Mutating a nanobody against a FlgD/Vpr Ig-like domain

The target is a bacterial FlgD/Vpr Ig-like domain-containing protein, shown here as what may be a single domain: MERTGEYAVRPARHRLYQNSPNPFNEKTTIRFEIPQTGLVSLCIYNVSGQLLRELMHGYRNAGCYRVTWDGRDSLGRSVASGVYFYSLKATGYRETRKMVLLR

The starting nanobody, numbered straight along its chain: QVQLQESGGGLVQAGGSLRLSCAASGSISNFAAIGWYRQAPGKQRELVAAITSDGRTYYANSVKGRFTISRDNAANTVYLQMNSLKPEDTAVYYCNVLLYNSDDDLDLYWGQGTQVTVSS

Predicted structure:
Amino acid sequence: MERTGEYAVRPARHRLYQNSPNPFNEKTTIRFEIPQTGLVSLCIYNVSGQLLRELMHGYRNAGCYRVTWDGRDSLGRSVASGVYFYSLKATGYRETRKMVLLR
Amino acid sequence: QVQLQESGGGLVQAGGSLRLSCAASGSISNFAAIGWYRQAPGKQRELVAAITSDGRTYYANSVKGRFTISRDNAANTVYLQMNSLKPEDTAVYYCNVLLYNSDDDLDLYWGQGTQVTVSS
């Protein structure tokens, strides 16, 4: 969910949160914070390192973000149960966390 | 640090059974999920069975009803009982443990794998 309608407090630092729920069976929410405007990407990878989905890519204002993943790849196909990685890249910042999909 | 050691693989005829074991060095009491993956030549590694800390189990559709995951807390060991084996089950089987760390992230541990070969 992108910010709309009212000013949010500008985060002091980058932060990538653990997805919730985890494990998940349908969809999960990934939250993150960026302290400065810039290029942002949030990508999903499988355990083999293959890119499955780009949930966010583009120029984003400083702020707090929520993005939902429905367990589908870039072609809209459901991915198999297992461990997946989500990776946030922003200016001067990269962090990767793990999540568990169990259908 | 946790190290995982699989055992119990081998050659078996179709319809047979094998029991895989995964012994952990170090505590796994704070696990989020423990499971078994498999990888056949030329294919991606796929989750076969898992157990979560609350005791729920998961099985891939291809093995449901034939495979059973279980855990022995006292022995710090996870098992995969594989019955009614088919040639399609031929793969290297890997034990996998996900542990919560102090940062609320998951530390991912793999064993070295054990070969299971099912002859027709």

Nothing here has been assayed; every structure and every effect on binding is a model's prediction.

Does T52V improve or worsen binding? In the nanobody's CDR2, T52 only grazes the target's P23 and L102. Neither: the prediction looks neutral. Valine trades a hydroxyl for a methyl and rests against P23, while the binder's D103 loses both its bonds to the target's R97 and its unfavorable closeness to E95. The starting design remains the baseline.

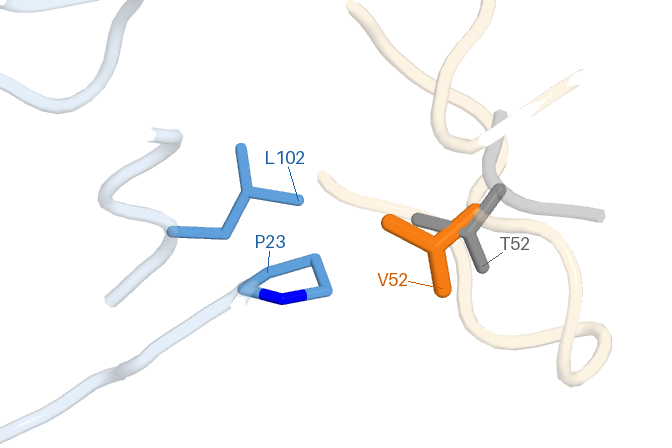
T52V beside the target's P23 and L102, with the old side chain in gray, the new one in orange and target residues in blue. Only one of the repeated predictions is pictured each time, with dashes for its possible hydrogen bonds; the text follows the consensus of the predictions, so the two can differ.

What would you expect from Y58T+L98F+D105W? Y58 in CDR2 lies against the target's S81 and L102. In CDR3, L98 touches the target's V83, and D105 leans on R97 and forms a salt bridge with K98. Expect weaker binding. The model cannot place this variant reliably, so there are no new contacts to read. Shrinking the tyrosine, crowding position 98 or losing the salt bridge could each contribute.

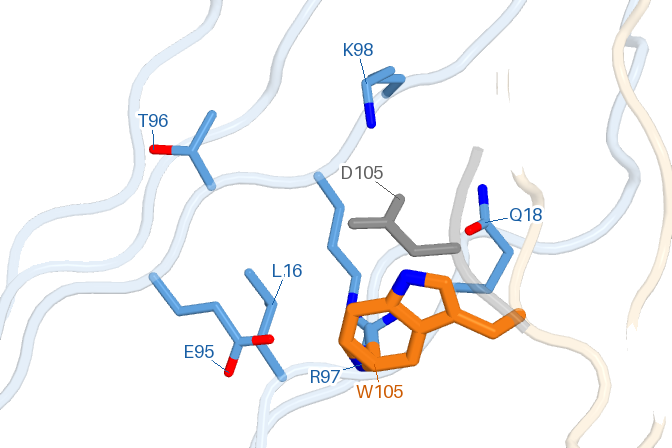
D105W with the target's L16, Q18, E95, T96, R97 and K98.

Is L108G bad news for binding? L108, in CDR3, sits against the target's F85 and K98. Yes, predicted binding suffers badly, and no convincing binding arrangement emerges. Glycine removes the side chain and loosens the backbone, which suggests that leucine's nonpolar contact with the aromatic ring and the lysine's carbon chain is an important anchor.

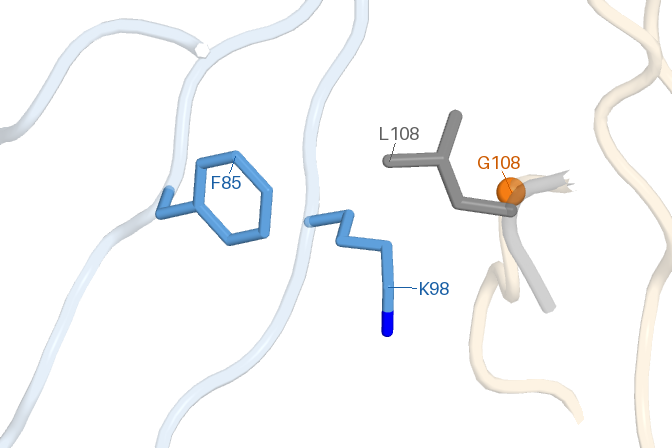
L108G laid onto the baseline's pose, with the target's F85 and K98.

Does D104G help or hurt? This CDR3 aspartate just brushes the target's Q18 and R97. Neither, according to the model. Glycine keeps the same faint contacts, so the acidic side chain probably contributes little. The baseline is unchanged.

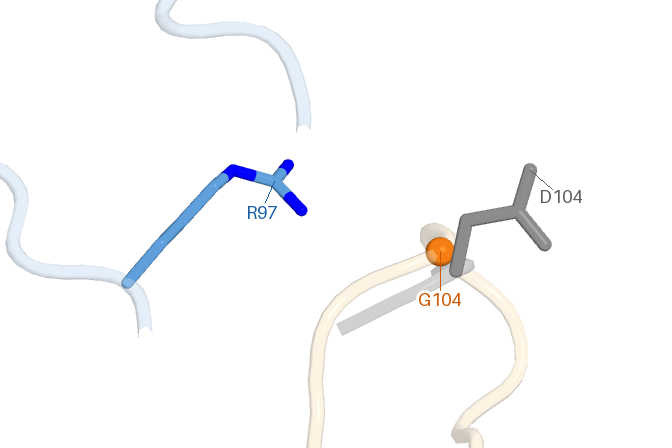
D104G near the target's R97.

What should happen with A32N+A33L? Neither of these CDR1 alanines makes lasting contact with the target. Expect much stronger binding. L33 now reaches the target's V100, and N32 lightly touches N22 and V100. Elsewhere, the binder's Q44 gains a hydrogen bond to the target's S48, and D105 a salt bridge to R97. Leucine covering a hydrophobic strand residue is an appealing explanation, though the mutations arrive together. This variant becomes the baseline.

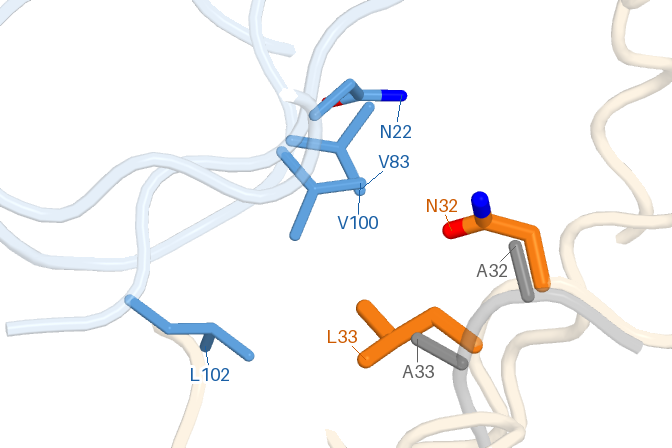
A33L and A32N with the target's N22, V83, V100 and L102.

Does T52V+D104E+D105R spell trouble? T52 is still at the fringe of the target's P23 and L102, and D104 at the fringe of Q18 and R97. D105 now pairs with the target's R97 but also lies near the negatively charged E95. No, good news: predicted binding rises. V52 and E104 remain marginal, while R105 forms a salt bridge with E95 and lies along R97 despite their shared positive charge. The binder's L108 also regains contact with K98. Relieving the repulsion with E95 may be the benefit, but no mutation is isolated here. All three join the baseline.

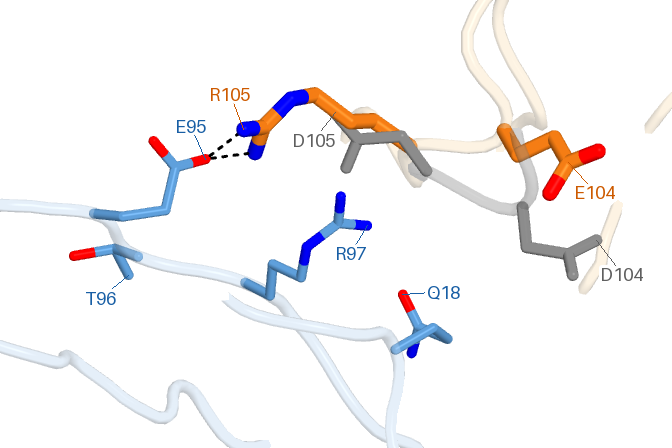
D105R and D104E with the target's Q18, E95, T96 and R97.

Is binding better or worse with V52A+E104Y+L106I? V52 and E104 make only the light contacts just described, whereas L106 in CDR3 presses against the target's K98 and hydrogen-bonds to it through the backbone. The prediction is much worse, with no trustworthy placement on the target. Isoleucine branches close to the backbone and might disturb that pairing, but the bulky tyrosine or the smaller alanine could also be responsible.

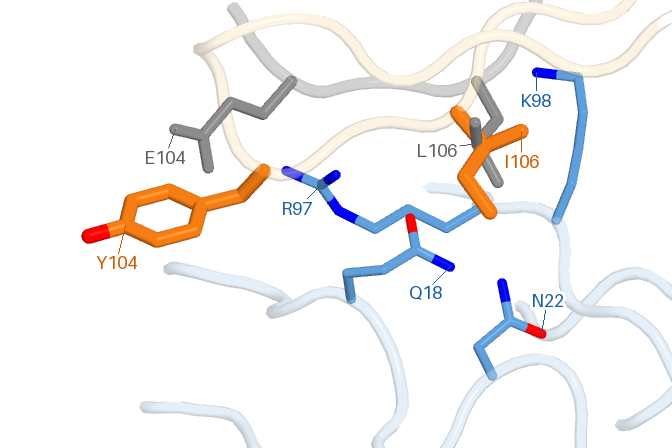
L106I and E104Y with the target's Q18, N22, R97 and K98.

What would you expect if R56L were applied? R56, in CDR2, has only a glancing contact with the target's P23. Expect much weaker binding. Leucine finds no stable partner, and distant nonpolar contacts disappear: the binder's L106 with K98, L108 with F85 and W110 with V47. New hydrogen bonds, from the binder's Y58 to S81 and from the E104 backbone to R97, apparently do not compensate. The local contacts don't explain so broad a change.

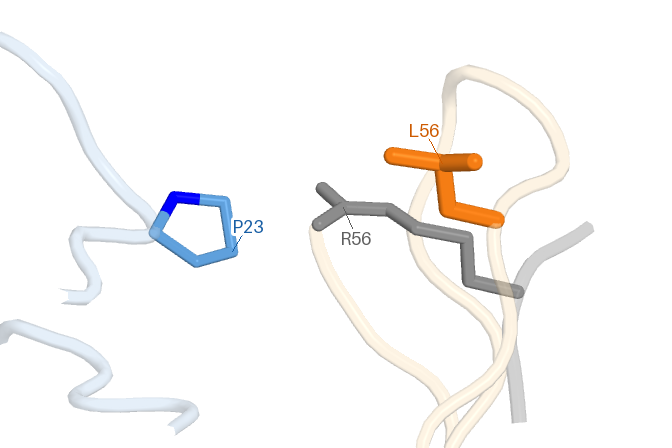
R56L near the target's P23.

Is Y58N+L98E a problem for binding? The binder's Y58 covers the target's S81 and L102, and its L98 now rests on the target's K98. Yes, predicted binding falls sharply, and the model settles on no dependable complex. A glutamate near a lysine might seem attractive, but both mutations replace sizeable nonpolar surfaces with polar groups that are costly to bury. These positions have again changed together, so their effects cannot be separated.

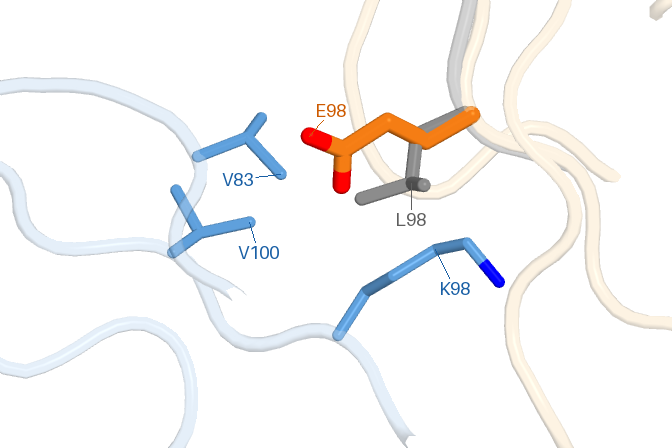
L98E laid onto the baseline's pose, with the target's V83, K98 and V100.

Does N96L strengthen or weaken binding? N96, at the base of CDR3, just reaches the target's V83. It strengthens it in the prediction. Leucine's own contact with V83 is still slight, but the framework residue Y37 gains contact with the target's V47. A nonpolar side chain may suit these valines better than an amide and let its neighbors settle closer. N96L is carried into the baseline.

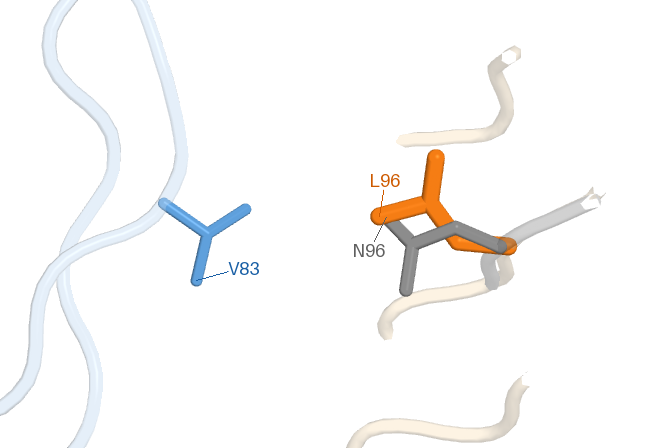
N96L beside the target's V83.

What do you expect of L106K+D107R? L106 nestles against the target's Q18 and K98, with its backbone bonded to K98, while neighboring D107 skims K98. Expect weaker binding. K106 keeps the backbone bond and hydrogen-bonds to Q18, but leucine's packing is gone, and R107 makes no lasting contact. That lost packing, or the added positive charge near the target's lysine, probably outweighs the new bond.

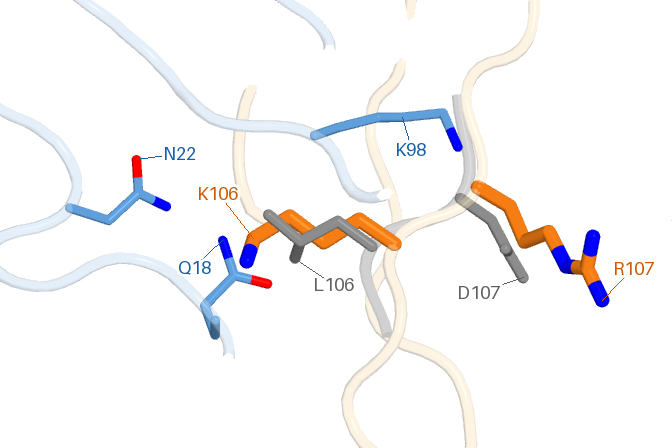
L106K and D107R with the target's Q18, N22 and K98.

Is N32G bad news? N32 in CDR1 makes faint contact with the target's N22 and V100. No, the predicted news is neutral. Glycine drops those contacts, and the binder's L108 slips off K98, at no clear cost. The asparagine seems dispensable, which points to L33 as the likelier source of the earlier CDR1 gain. The baseline keeps N32.

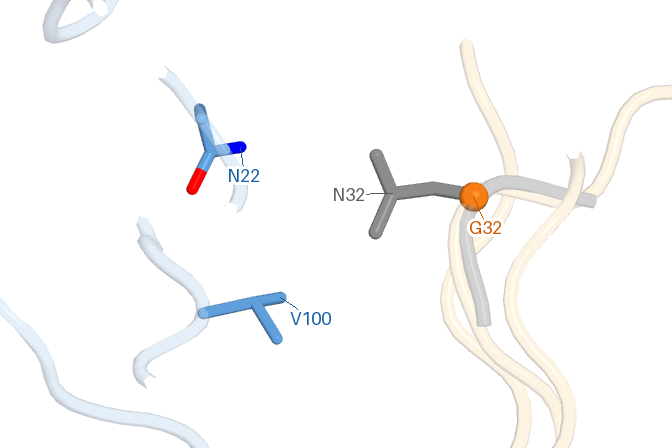
N32G with the target's N22 and V100.

Does N32T+R105H improve binding or worsen it? N32 sits at the edge of the target's N22 and V100, and R105 forms its salt bridge with E95 while lying along R97. Neither; the computed result is about level. T32 grazes V100, and H105 hydrogen-bonds to E95 and R97 while still resting on the latter. Hydrogen bonds appear to be an acceptable substitute for the charge pair.

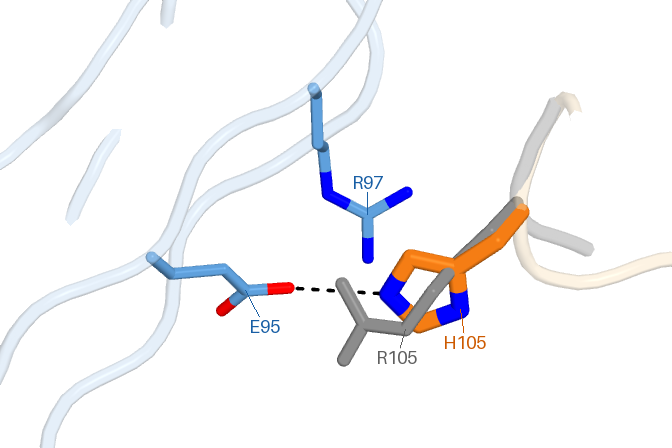
R105H with the target's E95 and R97.

And what would you expect from R105H alone? The arginine being replaced is again attracted to the target's E95 and uncomfortably close to R97. Expect roughly unchanged binding. Histidine hydrogen-bonds to E95 and stays against R97, so the previous result probably wasn't hiding two large, opposing effects. R105 stays in the baseline.

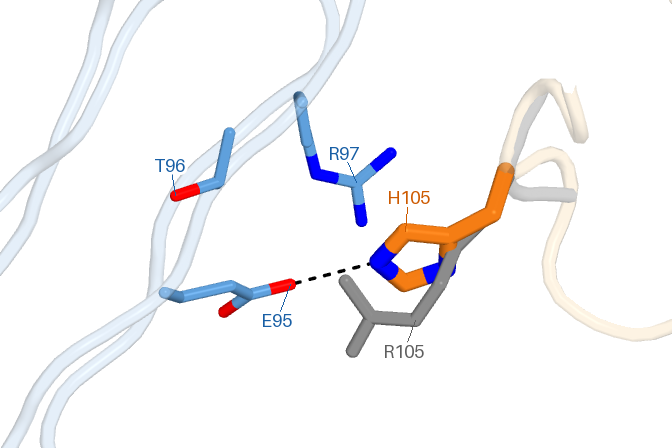
R105H with the target's E95, T96 and R97.

Does R56P spell trouble for binding? The CDR2 arginine still has just its light touch on the target's P23. No, it is predicted to be neutral, although proline makes no lasting target contact. Losing arginine therefore cannot by itself explain the drop with R56L. Leucine may have affected the loop differently, or the intervening N96L may matter; the contacts don't say.

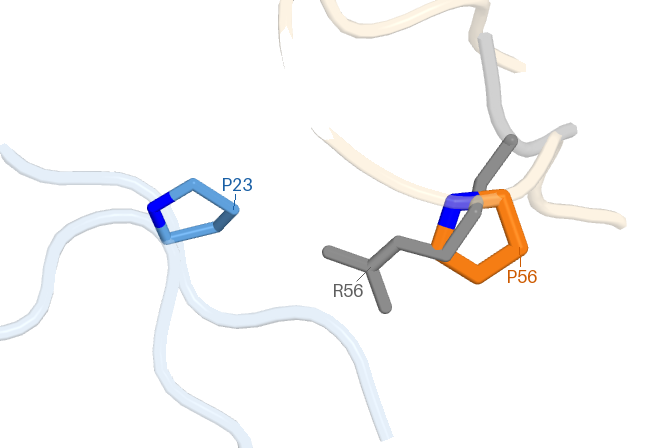
R56P near the target's P23.

Does R105K+L106N help or hurt? R105 contacts the target's E95 and R97, and L106 fits against Q18 and K98. It hurts predicted binding. K105 keeps a salt bridge to E95 and lies against it, but leaves R97. N106 retains only the backbone bond to K98. Since position 105 has tolerated histidine, the loss of leucine's packing is the likelier cause, though neither mutation is tested alone.

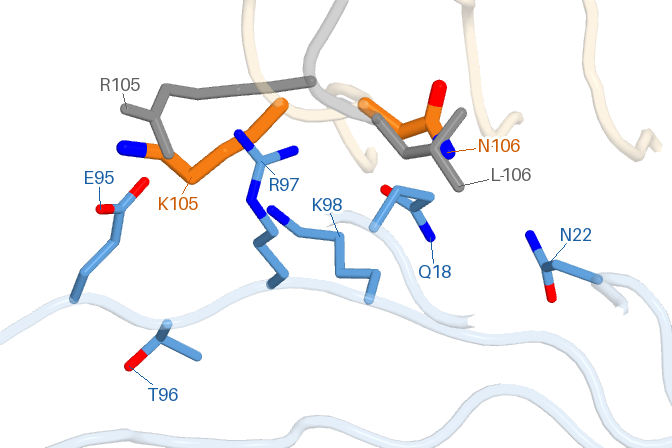
R105K and L106N with the target's Q18, N22, E95, T96, R97 and K98.

What would you expect with R105S? Once more, the starting point is an arginine paired with the target's E95 and lying beside R97. Expect about the same binding. Serine only brushes Q18 and R97, and the binder's L98 loses contact with the target's K98. The salt bridge thus looks optional, perhaps because arginine's attraction to E95 is offset by repulsion from R97. The baseline stands.

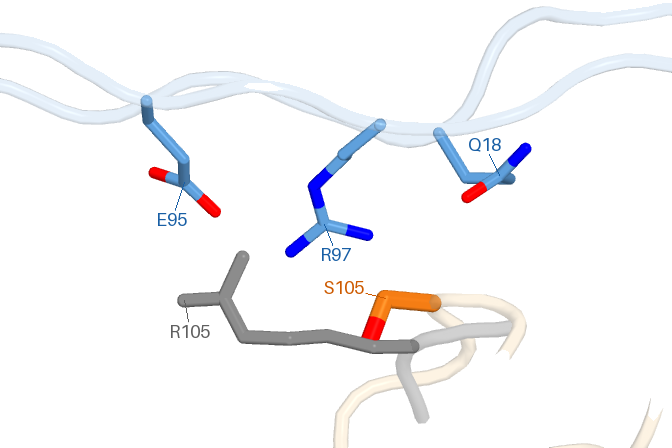
R105S with the target's Q18, E95 and R97.

The best design overall carries A32N+A33L+T52V+N96L+D104E+D105R, and it is predicted to bind far better than the start, with a confidently modelled interface: QVQLQESGGGLVQAGGSLRLSCAASGSISNFNLIGWYRQAPGKQRELVAAIVSDGRTYYANSVKGRFTISRDNAANTVYLQMNSLKPEDTAVYYCLVLLYNSDERLDLYWGQGTQVTVSS

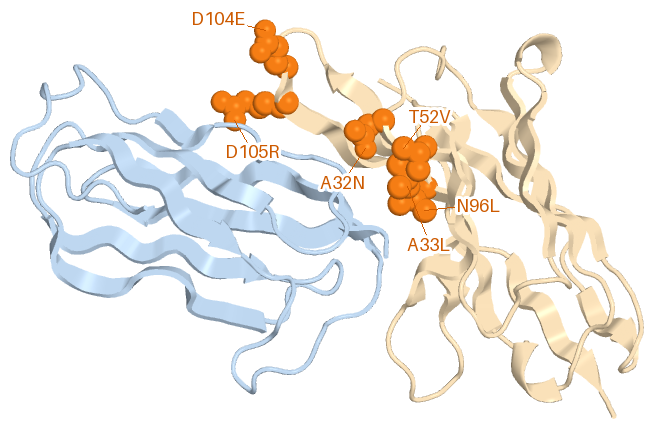
The final complex, with the target in pale blue, the binder in pale orange and side chains that differ from the start as orange spheres.

For this target, the predictions favor nonpolar side chains covering its strands and nearby loops. The binder's L108, against F85 and K98, has the clearest support, and L96 near V83 helps on its own. L33 on V100 is the probable source of the largest gain. L106 against Q18 and K98, L98 against K98, and Y58 over S81 and L102 also look worth keeping, although each was changed only alongside other mutations. The framework completes the surface with residues that were never varied: the binder's Y37 and W110 meet the target's V47, Y37 also hydrogen-bonds to the backbone of V83, and the binder's L47 covers S81 and G82.

The modelled edges are more forgiving. Binder positions 32 and 104 accept glycine, and position 52 takes threonine or valine. At 105, arginine, histidine and serine fare alike, so avoiding an acid beside the target's E95 may matter more than making a salt bridge. The predictions argue against stripping the side chain from 108, putting leucine at 56, or trading the nonpolar packing at 58, 98 and 106 for polar groups, even when a new hydrogen bond comes with the trade.